A nanobody against a YbaB/EbfC family protein

The surface this nanobody covers consists of an acidic helix, the loop leading into it, and a neighboring glycine-rich turn between strands. It belongs to a YbaB/EbfC family nucleoid-associated protein from Crocinitomicaceae.

Target sequence: MNQKMFGFDQKAMMLQMQQALEESKNRLEQAVVSGESGGGLVCIELNGNRKLKSLTINTPIQTMEKEDLEDLLAIALERALEKANALNDQEVSSSARQFIPGL

Starting nanobody: QVQLVETGGGLVQAGGSLRLSCATSGFLLSAAFPGWYRQAPGKERELVASILRRGSIYYADSVKGRFTISRDNAKNTISLEMNSLKPDDTAVYYCNIQDPSDPLADNWGQGTQVTVSS

Predicted structure:
């Protein structure tokens, strides 16, 4: 009897999970979220794997105190990270569902 | 609990003036980034003016020279004096604060309608 006739194929399940994880990581790599501060004076974009995609300062920095710019950057980054984390959590939940009956 | 309440909106003729006020409570206004925003029908909310923690003031290009933002830390109020109003200034105006010590907090008032007739 081959292993497939017992309805138990550990190797095939592991390969499916590995493929699903790779596809999930690729979707996260292409998905972009943004955090803004000062109503758009600073905008930071991250992907779902929490990698930086862009950082934009939409006002002349010569008219801004250094510490104010630092505060705006920190707010924008924390907001972008929150969204990237939420995107990642949703992706992990969605991918795991295909291997856990009743989820 | 943070609260923001906008007042002072209304109907005004083009070229007229209005003064908006935002009553704040539940946080230290002097440590925050207060600002005025507006949202016209069918458009995204946009920054009008803001005061950064160290006192630098930013105005959107569309209102620069016509609008003046101020804060009174003792009275916990943020004001927007609007002069030379144009029909394009018609929107719901919101006050907002950002606090570097709580960066994820998103604190908005309910808004006040400003309508500028031609």
């Amino acid at each position: 009897m081959n292993q497939k006739m017992f309805g138990f194929d550990q190797k095939a399940m592991m390969l499916q999970m590995q493929q699903a994880l790779e596809e999930s990581k690729n979707r996260l790599e292409q998905a972009v979220v943004s955090g803004e501060s000062g109503g758009g004076l600073v905008c930071i974009e991250l992907n779902g794997n929490r990698k930086l995609k862009s950082l934009t300062i939409n006002t002349p920095i010569q008219t801004m105190e250094k510490e104010d710019l630092e505060d705006l950057l920190a707010i924008a980054l924390e907001r972008a990270l929150e969204k990237a984390n939420a995107l990642n959590d949703q992706e992990v939940s969605s991918s795991a569902r295909q291997f856990i009956p009743g989820l | 609990q943070v609260q923001l309440v906008e007042t002072g909106g209304g109907l005004v003729q083009a070229g007229g003036s209005l003064r908006l006020s935002c009553a704040t409570s539940g946080f230290l206004l002097s440590a925050a980034f207060p600002g005025w925003y507006r949202q016209a029908p069918g458009k995204e909310r946009e920054l009008v003016a803001s005061i950064l923690r160290r006192g630098s003031i930013y105005y959107a290009d569309s209102v620069k020279g016509r609008f003046t933002i101020s804060r009174d830390n003792a009275k916990n109020t943020i004001s927007l004096e609007m002069n030379s109003l144009k029909p394009d200034d018609t929107a719901v105006y919101y006050c907002n604060i950002q606090d570097p010590s709580d960066p994820l907090a998103d604190n908005w008032g309910q808004g006040t309608q400003v309508t500028v007739s031609s």

Residues are numbered sequentially along each chain, without an antibody numbering scheme. Initially, the binder's CDR2 lies against target Asp68 and Asp71, its CDR3 reaches target Arg79, and its framework meets the turn at target Gly39. All structures and outcomes here are computed predictions, not measurements. Each mutant is made from the running best and compared with it.

1. With Phe33→Tyr + Leu52→Arg + Ala105→Glu, the predicted association with the target deteriorates sharply. Binder Phe33 and Leu52 had both touched target Leu72, and the backbone of binder Ala105 had hydrogen-bonded to target Arg79. Polar groups may suit the leucine's surroundings poorly, but the mutant cannot be placed reliably, so the cause stays open.

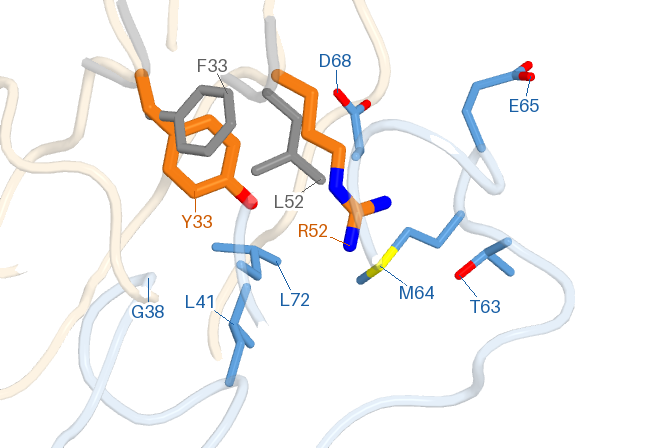
Leu52→Arg and Phe33→Tyr overlaid on the earlier pose near target Met64, Asp68 and Leu72, with old side chains gray, new ones orange and target residues blue. Throughout, dashed lines are the polar contacts of just the one model drawn; the description keeps to bonds found in a majority of the models.

2. With Leu52→Met + Gln98→Glu, the modelled complex seems more tightly bound. Binder Glu98 keeps the glutamine's hydrogen bond to the target's Gly38 backbone and adds a salt bridge to target Arg79. Binder Met52 still touches target Asp68 and Leu72 but leaves Met64. The new charge pair is a plausible explanation, though neither mutation is tested alone. Both are carried forward.

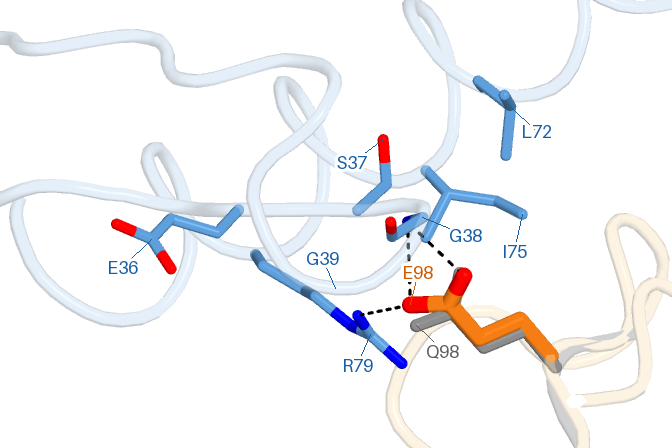
Gln98→Glu beside target Ser37, Gly38 and Arg79.

3. The Arg53→Phe variant is predicted to be a worse binder than the running best. The arginine formed salt bridges with target Asp68 and Asp71, whereas the phenylalanine only grazes Asp68. A neutral ring is probably a poor substitute for a cation beside these carboxylates.

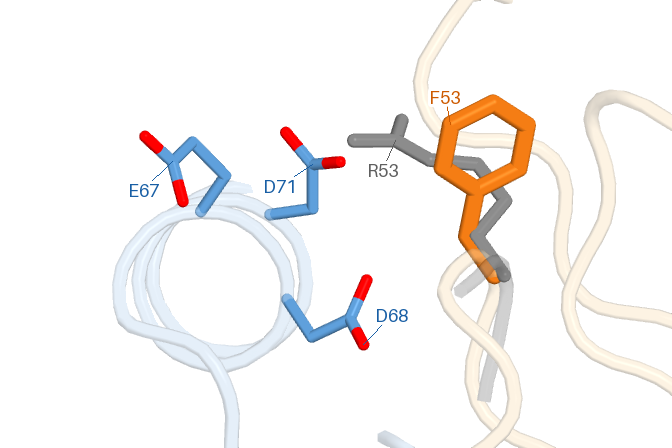
Arg53→Phe near target Glu67, Asp68 and Asp71.

4. Following Asp99→Arg, the complex shows improved predicted binding. Both side chains merely brush target Ile75, so direct contacts do not explain it. Reversing the charge may suit the acidic helix at longer range. This becomes the running best.

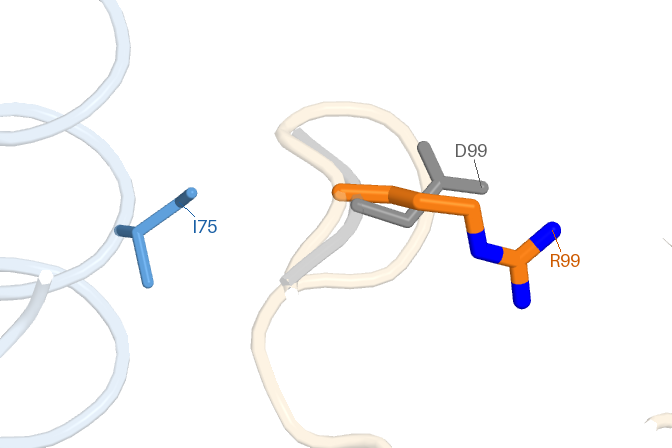
Asp99→Arg beside target Ile75.

5. In the model, Arg53→Tyr + Ser56→Asn + Tyr58→Glu is strongly unfavorable to binding. Binder Tyr53 touches target Asp68, but the salt bridge to Asp71 is gone. Binder Asn56 lacks the serine's hydrogen bond to the target's Thr63 backbone, and binder Glu58 all but loses target Leu41. Any of these losses could contribute.

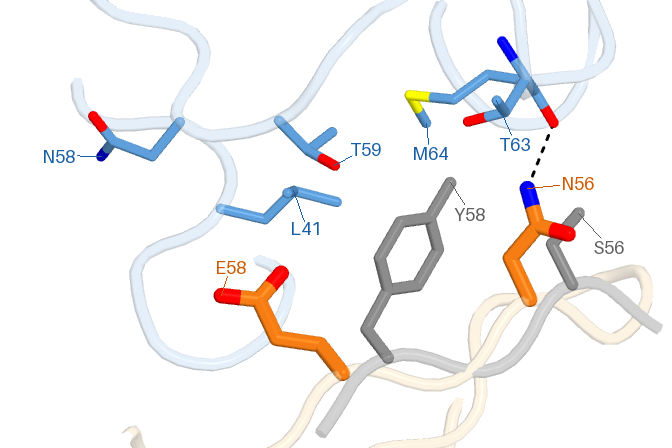
Tyr58→Glu and Ser56→Asn near target Leu41, Thr59, Thr63 and Met64.

6. With Leu104→Glu, the computed association weakens. The leucine lay against target Glu78, Arg79 and Glu82. Its replacement puts a negative charge close to both glutamates without pairing with the arginine, so repulsion is the likely cost.

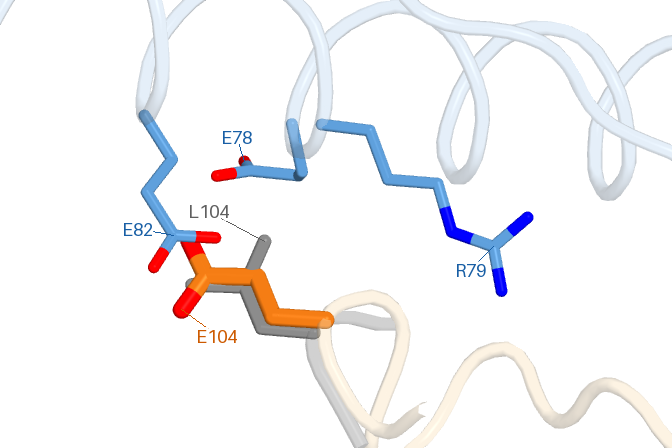
Leu104→Glu among target Glu78, Arg79 and Glu82.

7. With Leu29→Ala + Arg53→Lys + Pro100→Leu, the complex is predicted to be more tightly bound. Binder Leu100 rests on target Ala74, where the proline touched Asp71 and Ile75. Binder Lys53 trades the Asp71 salt bridge for a backbone hydrogen bond to target Asp68, while position 29 has no lasting contact either way. In CDR1, Ala32 now meets target Asp71 and Phe33 shifts toward target Gly38 and Leu41. The gain cannot be assigned to one mutation, and all three are kept.

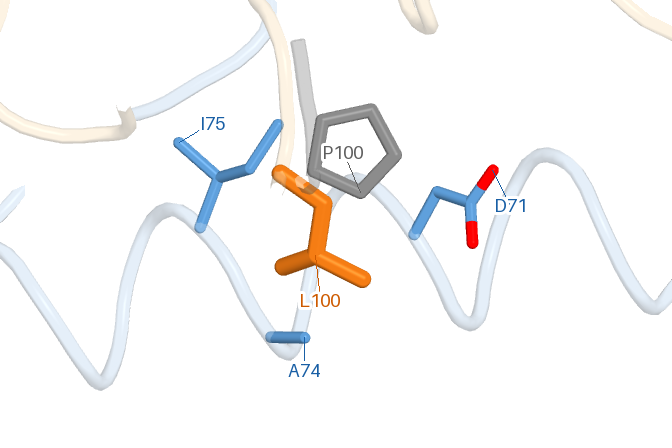
Pro100→Leu beside target Asp71, Ala74 and Ile75.

8. The Arg54→Gly variant looks neither better nor worse than the running best in the prediction. The arginine lay along target Glu65, Glu67 and Asp68 and paired with Asp71, while glycine retains only the backbone hydrogen bond to Asp68. Binder Lys53 takes over the Asp71 salt bridge, which may compensate. Arg54 stays.

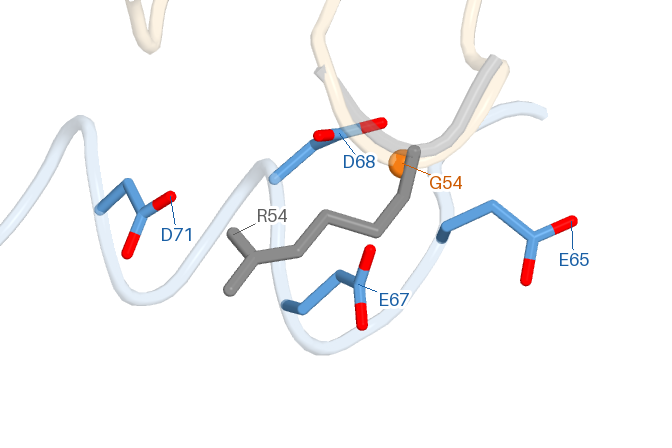
Arg54→Gly near target Glu65, Glu67, Asp68 and Asp71.

9. Following Tyr58→Asn, modelled binding is impaired. The asparagine still touches target Leu41 and even adds a hydrogen bond to target Thr59. Presumably that does not repay the loss of a broad aromatic face against the leucine.

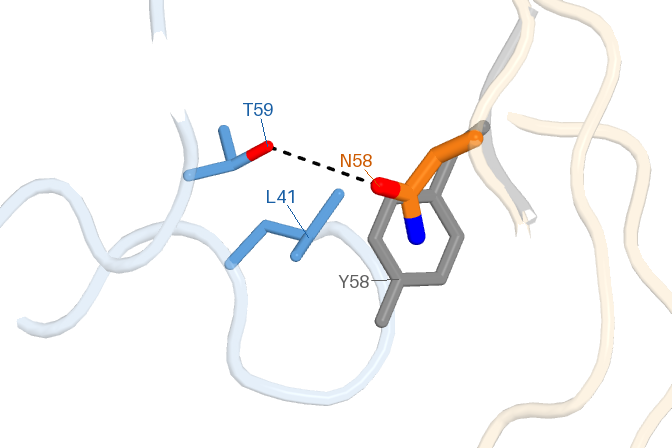
Tyr58→Asn beside target Leu41 and Thr59.

10. Placed in the running best, Ala32→Glu + Lys53→Ile is predicted to be highly unfavorable. Binder Glu32 loses the alanine's contact with target Asp71. Binder Ile53 touches that aspartate but drops the backbone hydrogen bond to target Asp68, from which binder Ser56 also disengages. Adding an acid and removing a base probably both sit badly with this acidic patch.

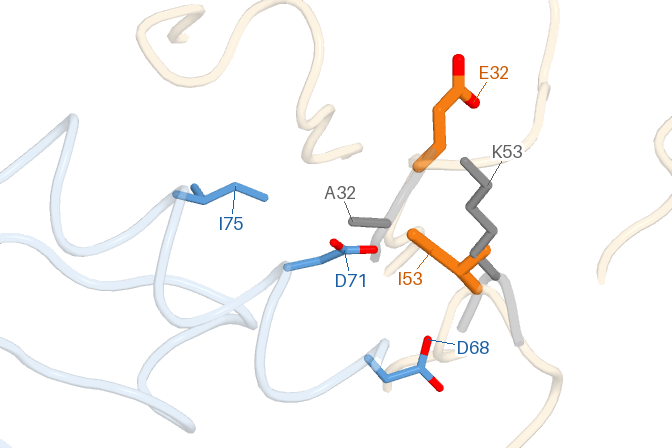
Lys53→Ile and Ala32→Glu near target Asp68, Asp71 and Ile75.

11. With Arg54→Lys, the predicted association holds. The lysine keeps the backbone hydrogen bond to target Asp68 and forms a salt bridge with target Glu67, while binder Lys53 again picks up Asp71. The two neighbors seem able to share the charge pairing. The running best is unchanged.

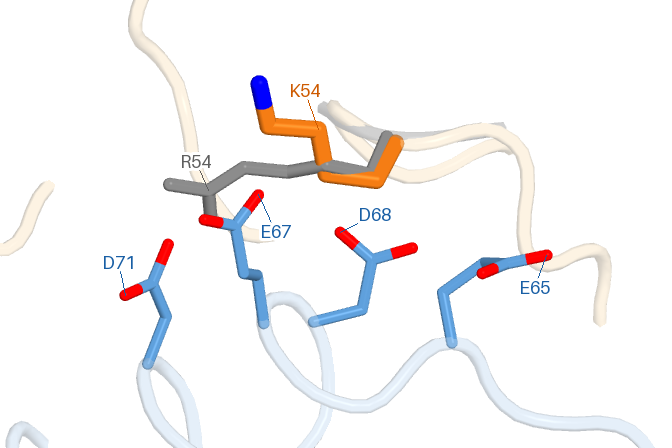
Arg54→Lys among target Glu65, Glu67, Asp68 and Asp71.

12. With Lys53→Arg + Tyr58→Phe + Glu98→Asp, the modelled complex seems more loosely bound. Binder Arg53 and Phe58 preserve their predecessors' contacts. Binder Asp98 still pairs with target Arg79 and bonds to the Gly38 backbone, but loses Ser37 and the hydrogen bond to Gly39. Binder Leu100 also leaves target Ala74. The shorter acid is a reasonable suspect, though it is not tested alone.

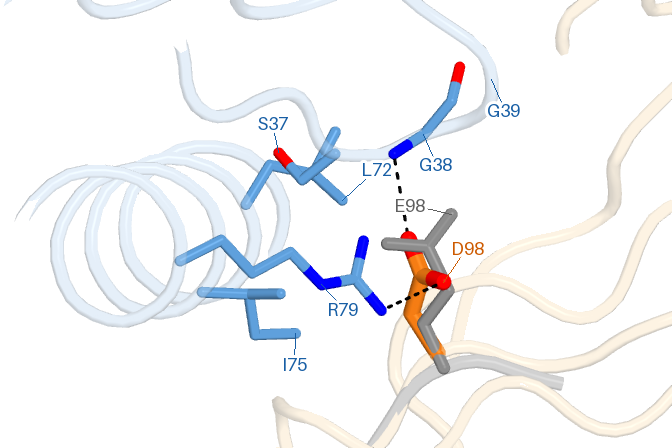
Glu98→Asp near target Ser37, Gly38, Gly39 and Arg79.

13. The Arg54→His + Glu98→Asn variant is expected to bind less well than the running best. Binder His54 keeps the backbone bond to target Asp68 but not the Asp71 salt bridge. Binder Asn98 gives up both the hydrogen bonds to the target's turn and the salt bridge to Arg79. Since position 54 tolerates even glycine, position 98 is the likelier cause.

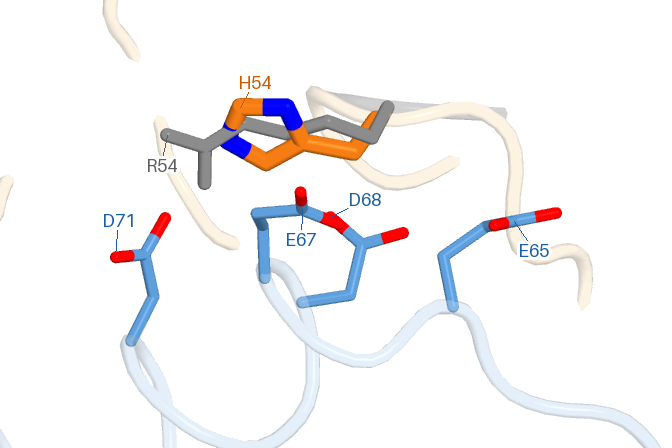
Arg54→His beside target Glu65, Glu67, Asp68 and Asp71.

14. Following Gly55→Ser, computed binding is essentially unchanged. Either residue makes only glancing contact with target Asp68. Binder Arg54 gains a salt bridge to that aspartate without evident benefit, and the glycine stays.

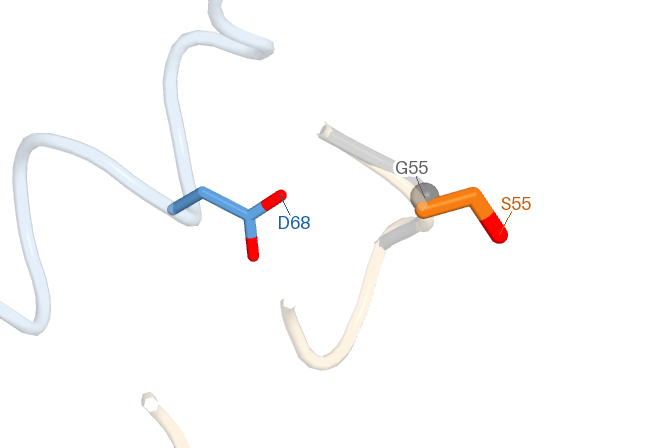
Gly55→Ser beside target Asp68.

15. The prediction finds Phe33→Asn + Tyr58→Gly + Leu104→Ile unfavorable to binding. Binder Asn33 keeps target Leu72 but loses Gly38 and Leu41, and binder Gly58 no longer reaches Leu41 either. Binder Ile104 retains the leucine's contacts. Stripping both rings from target Leu41 probably accounts for the decline.

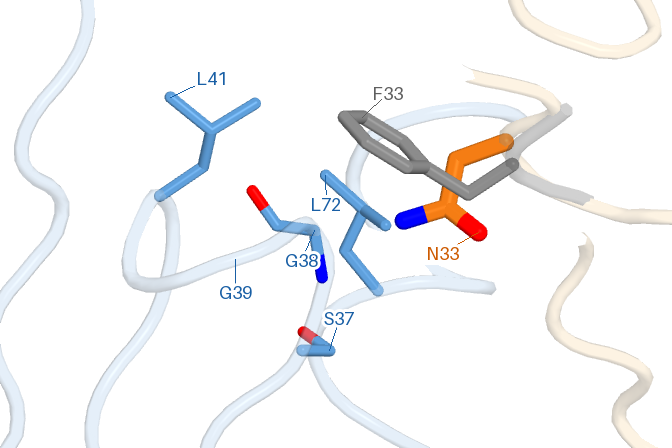
Phe33→Asn near target Gly38, Leu41 and Leu72.

16. With Phe33→Leu + Gly55→Ser + Ala105→Leu, the modelled association deteriorates. Binder Leu33 touches target Gly38 and Leu72 but falls short of Leu41, and binder Tyr37 and Glu98 lose their contacts with target Gly39. Positions 55 and 105 remain peripheral. Ser55 was neutral alone, so the missing ring looks the better explanation, although Leu105 cannot be excluded.

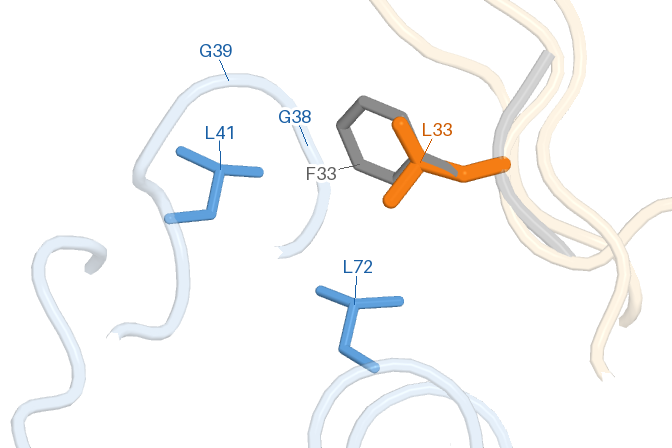
Phe33→Leu near target Gly38, Gly39, Leu41 and Leu72.

17. With Arg54→His + Ser56→Leu, the predicted complex is much more loosely bound. Binder Ser56 had hydrogen-bonded to target Asp68 and the Glu65 backbone, whereas the leucine simply rests against target Thr63 and Met64. Binder His54 bonds to target Glu67, but positions 53 and 54 both lose their backbone bonds to Asp68. Given the tolerance at position 54, replacing the serine may be what unravels this network.

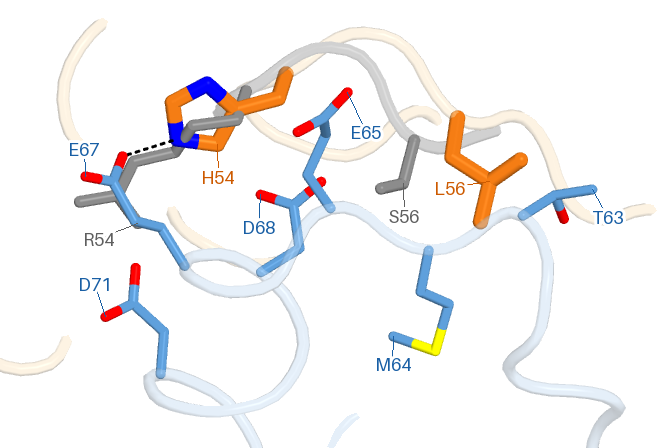
Arg54→His and Ser56→Leu near target Thr63, Met64, Glu65 and Asp68.

The best design overall is mutant 7, which carries Leu29→Ala + Leu52→Met + Arg53→Lys + Gln98→Glu + Asp99→Arg + Pro100→Leu. Its interface is modelled with confidence, and it is predicted to bind far better than the starting nanobody.

Final sequence: QVQLVETGGGLVQAGGSLRLSCATSGFLASAAFPGWYRQAPGKERELVASIMKRGSIYYADSVKGRFTISRDNAKNTISLEMNSLKPDDTAVYYCNIERLSDPLADNWGQGTQVTVSS

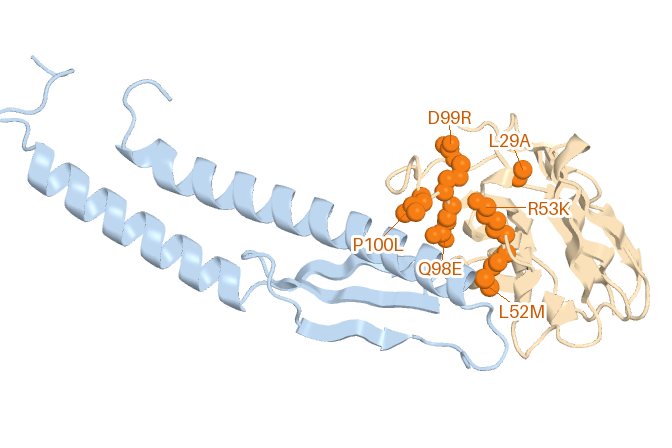
The final complex, with the target pale blue, the binder pale orange and side chains that differ from the start as orange spheres.

Against the target's acidic patch around Asp68 and Asp71, the predictions favor a positive side chain at binder position 53 and a small hydrogen-bonding serine at 56, with CDR2 backbone groups bonding to Asp68. Position 54 accepts arginine, lysine or glycine, and 55 accepts glycine or serine. Around target Leu41 they favor aromatic rings at binder 33 and 58, with nonpolar Met52 nearby against target Met64.

In CDR3, they favor glutamate at 98, long enough to link the target's glycine turn to Arg79, along with arginine over aspartate at 99 and a nonpolar residue at 104. Leu100 against target Ala74 belongs to the best combination, though its own contribution is unknown. They argue against placing acids beside the target's carboxylates, removing the charge at 53, enlarging Ser56, and trading the rings for smaller side chains, even when that adds a hydrogen bond.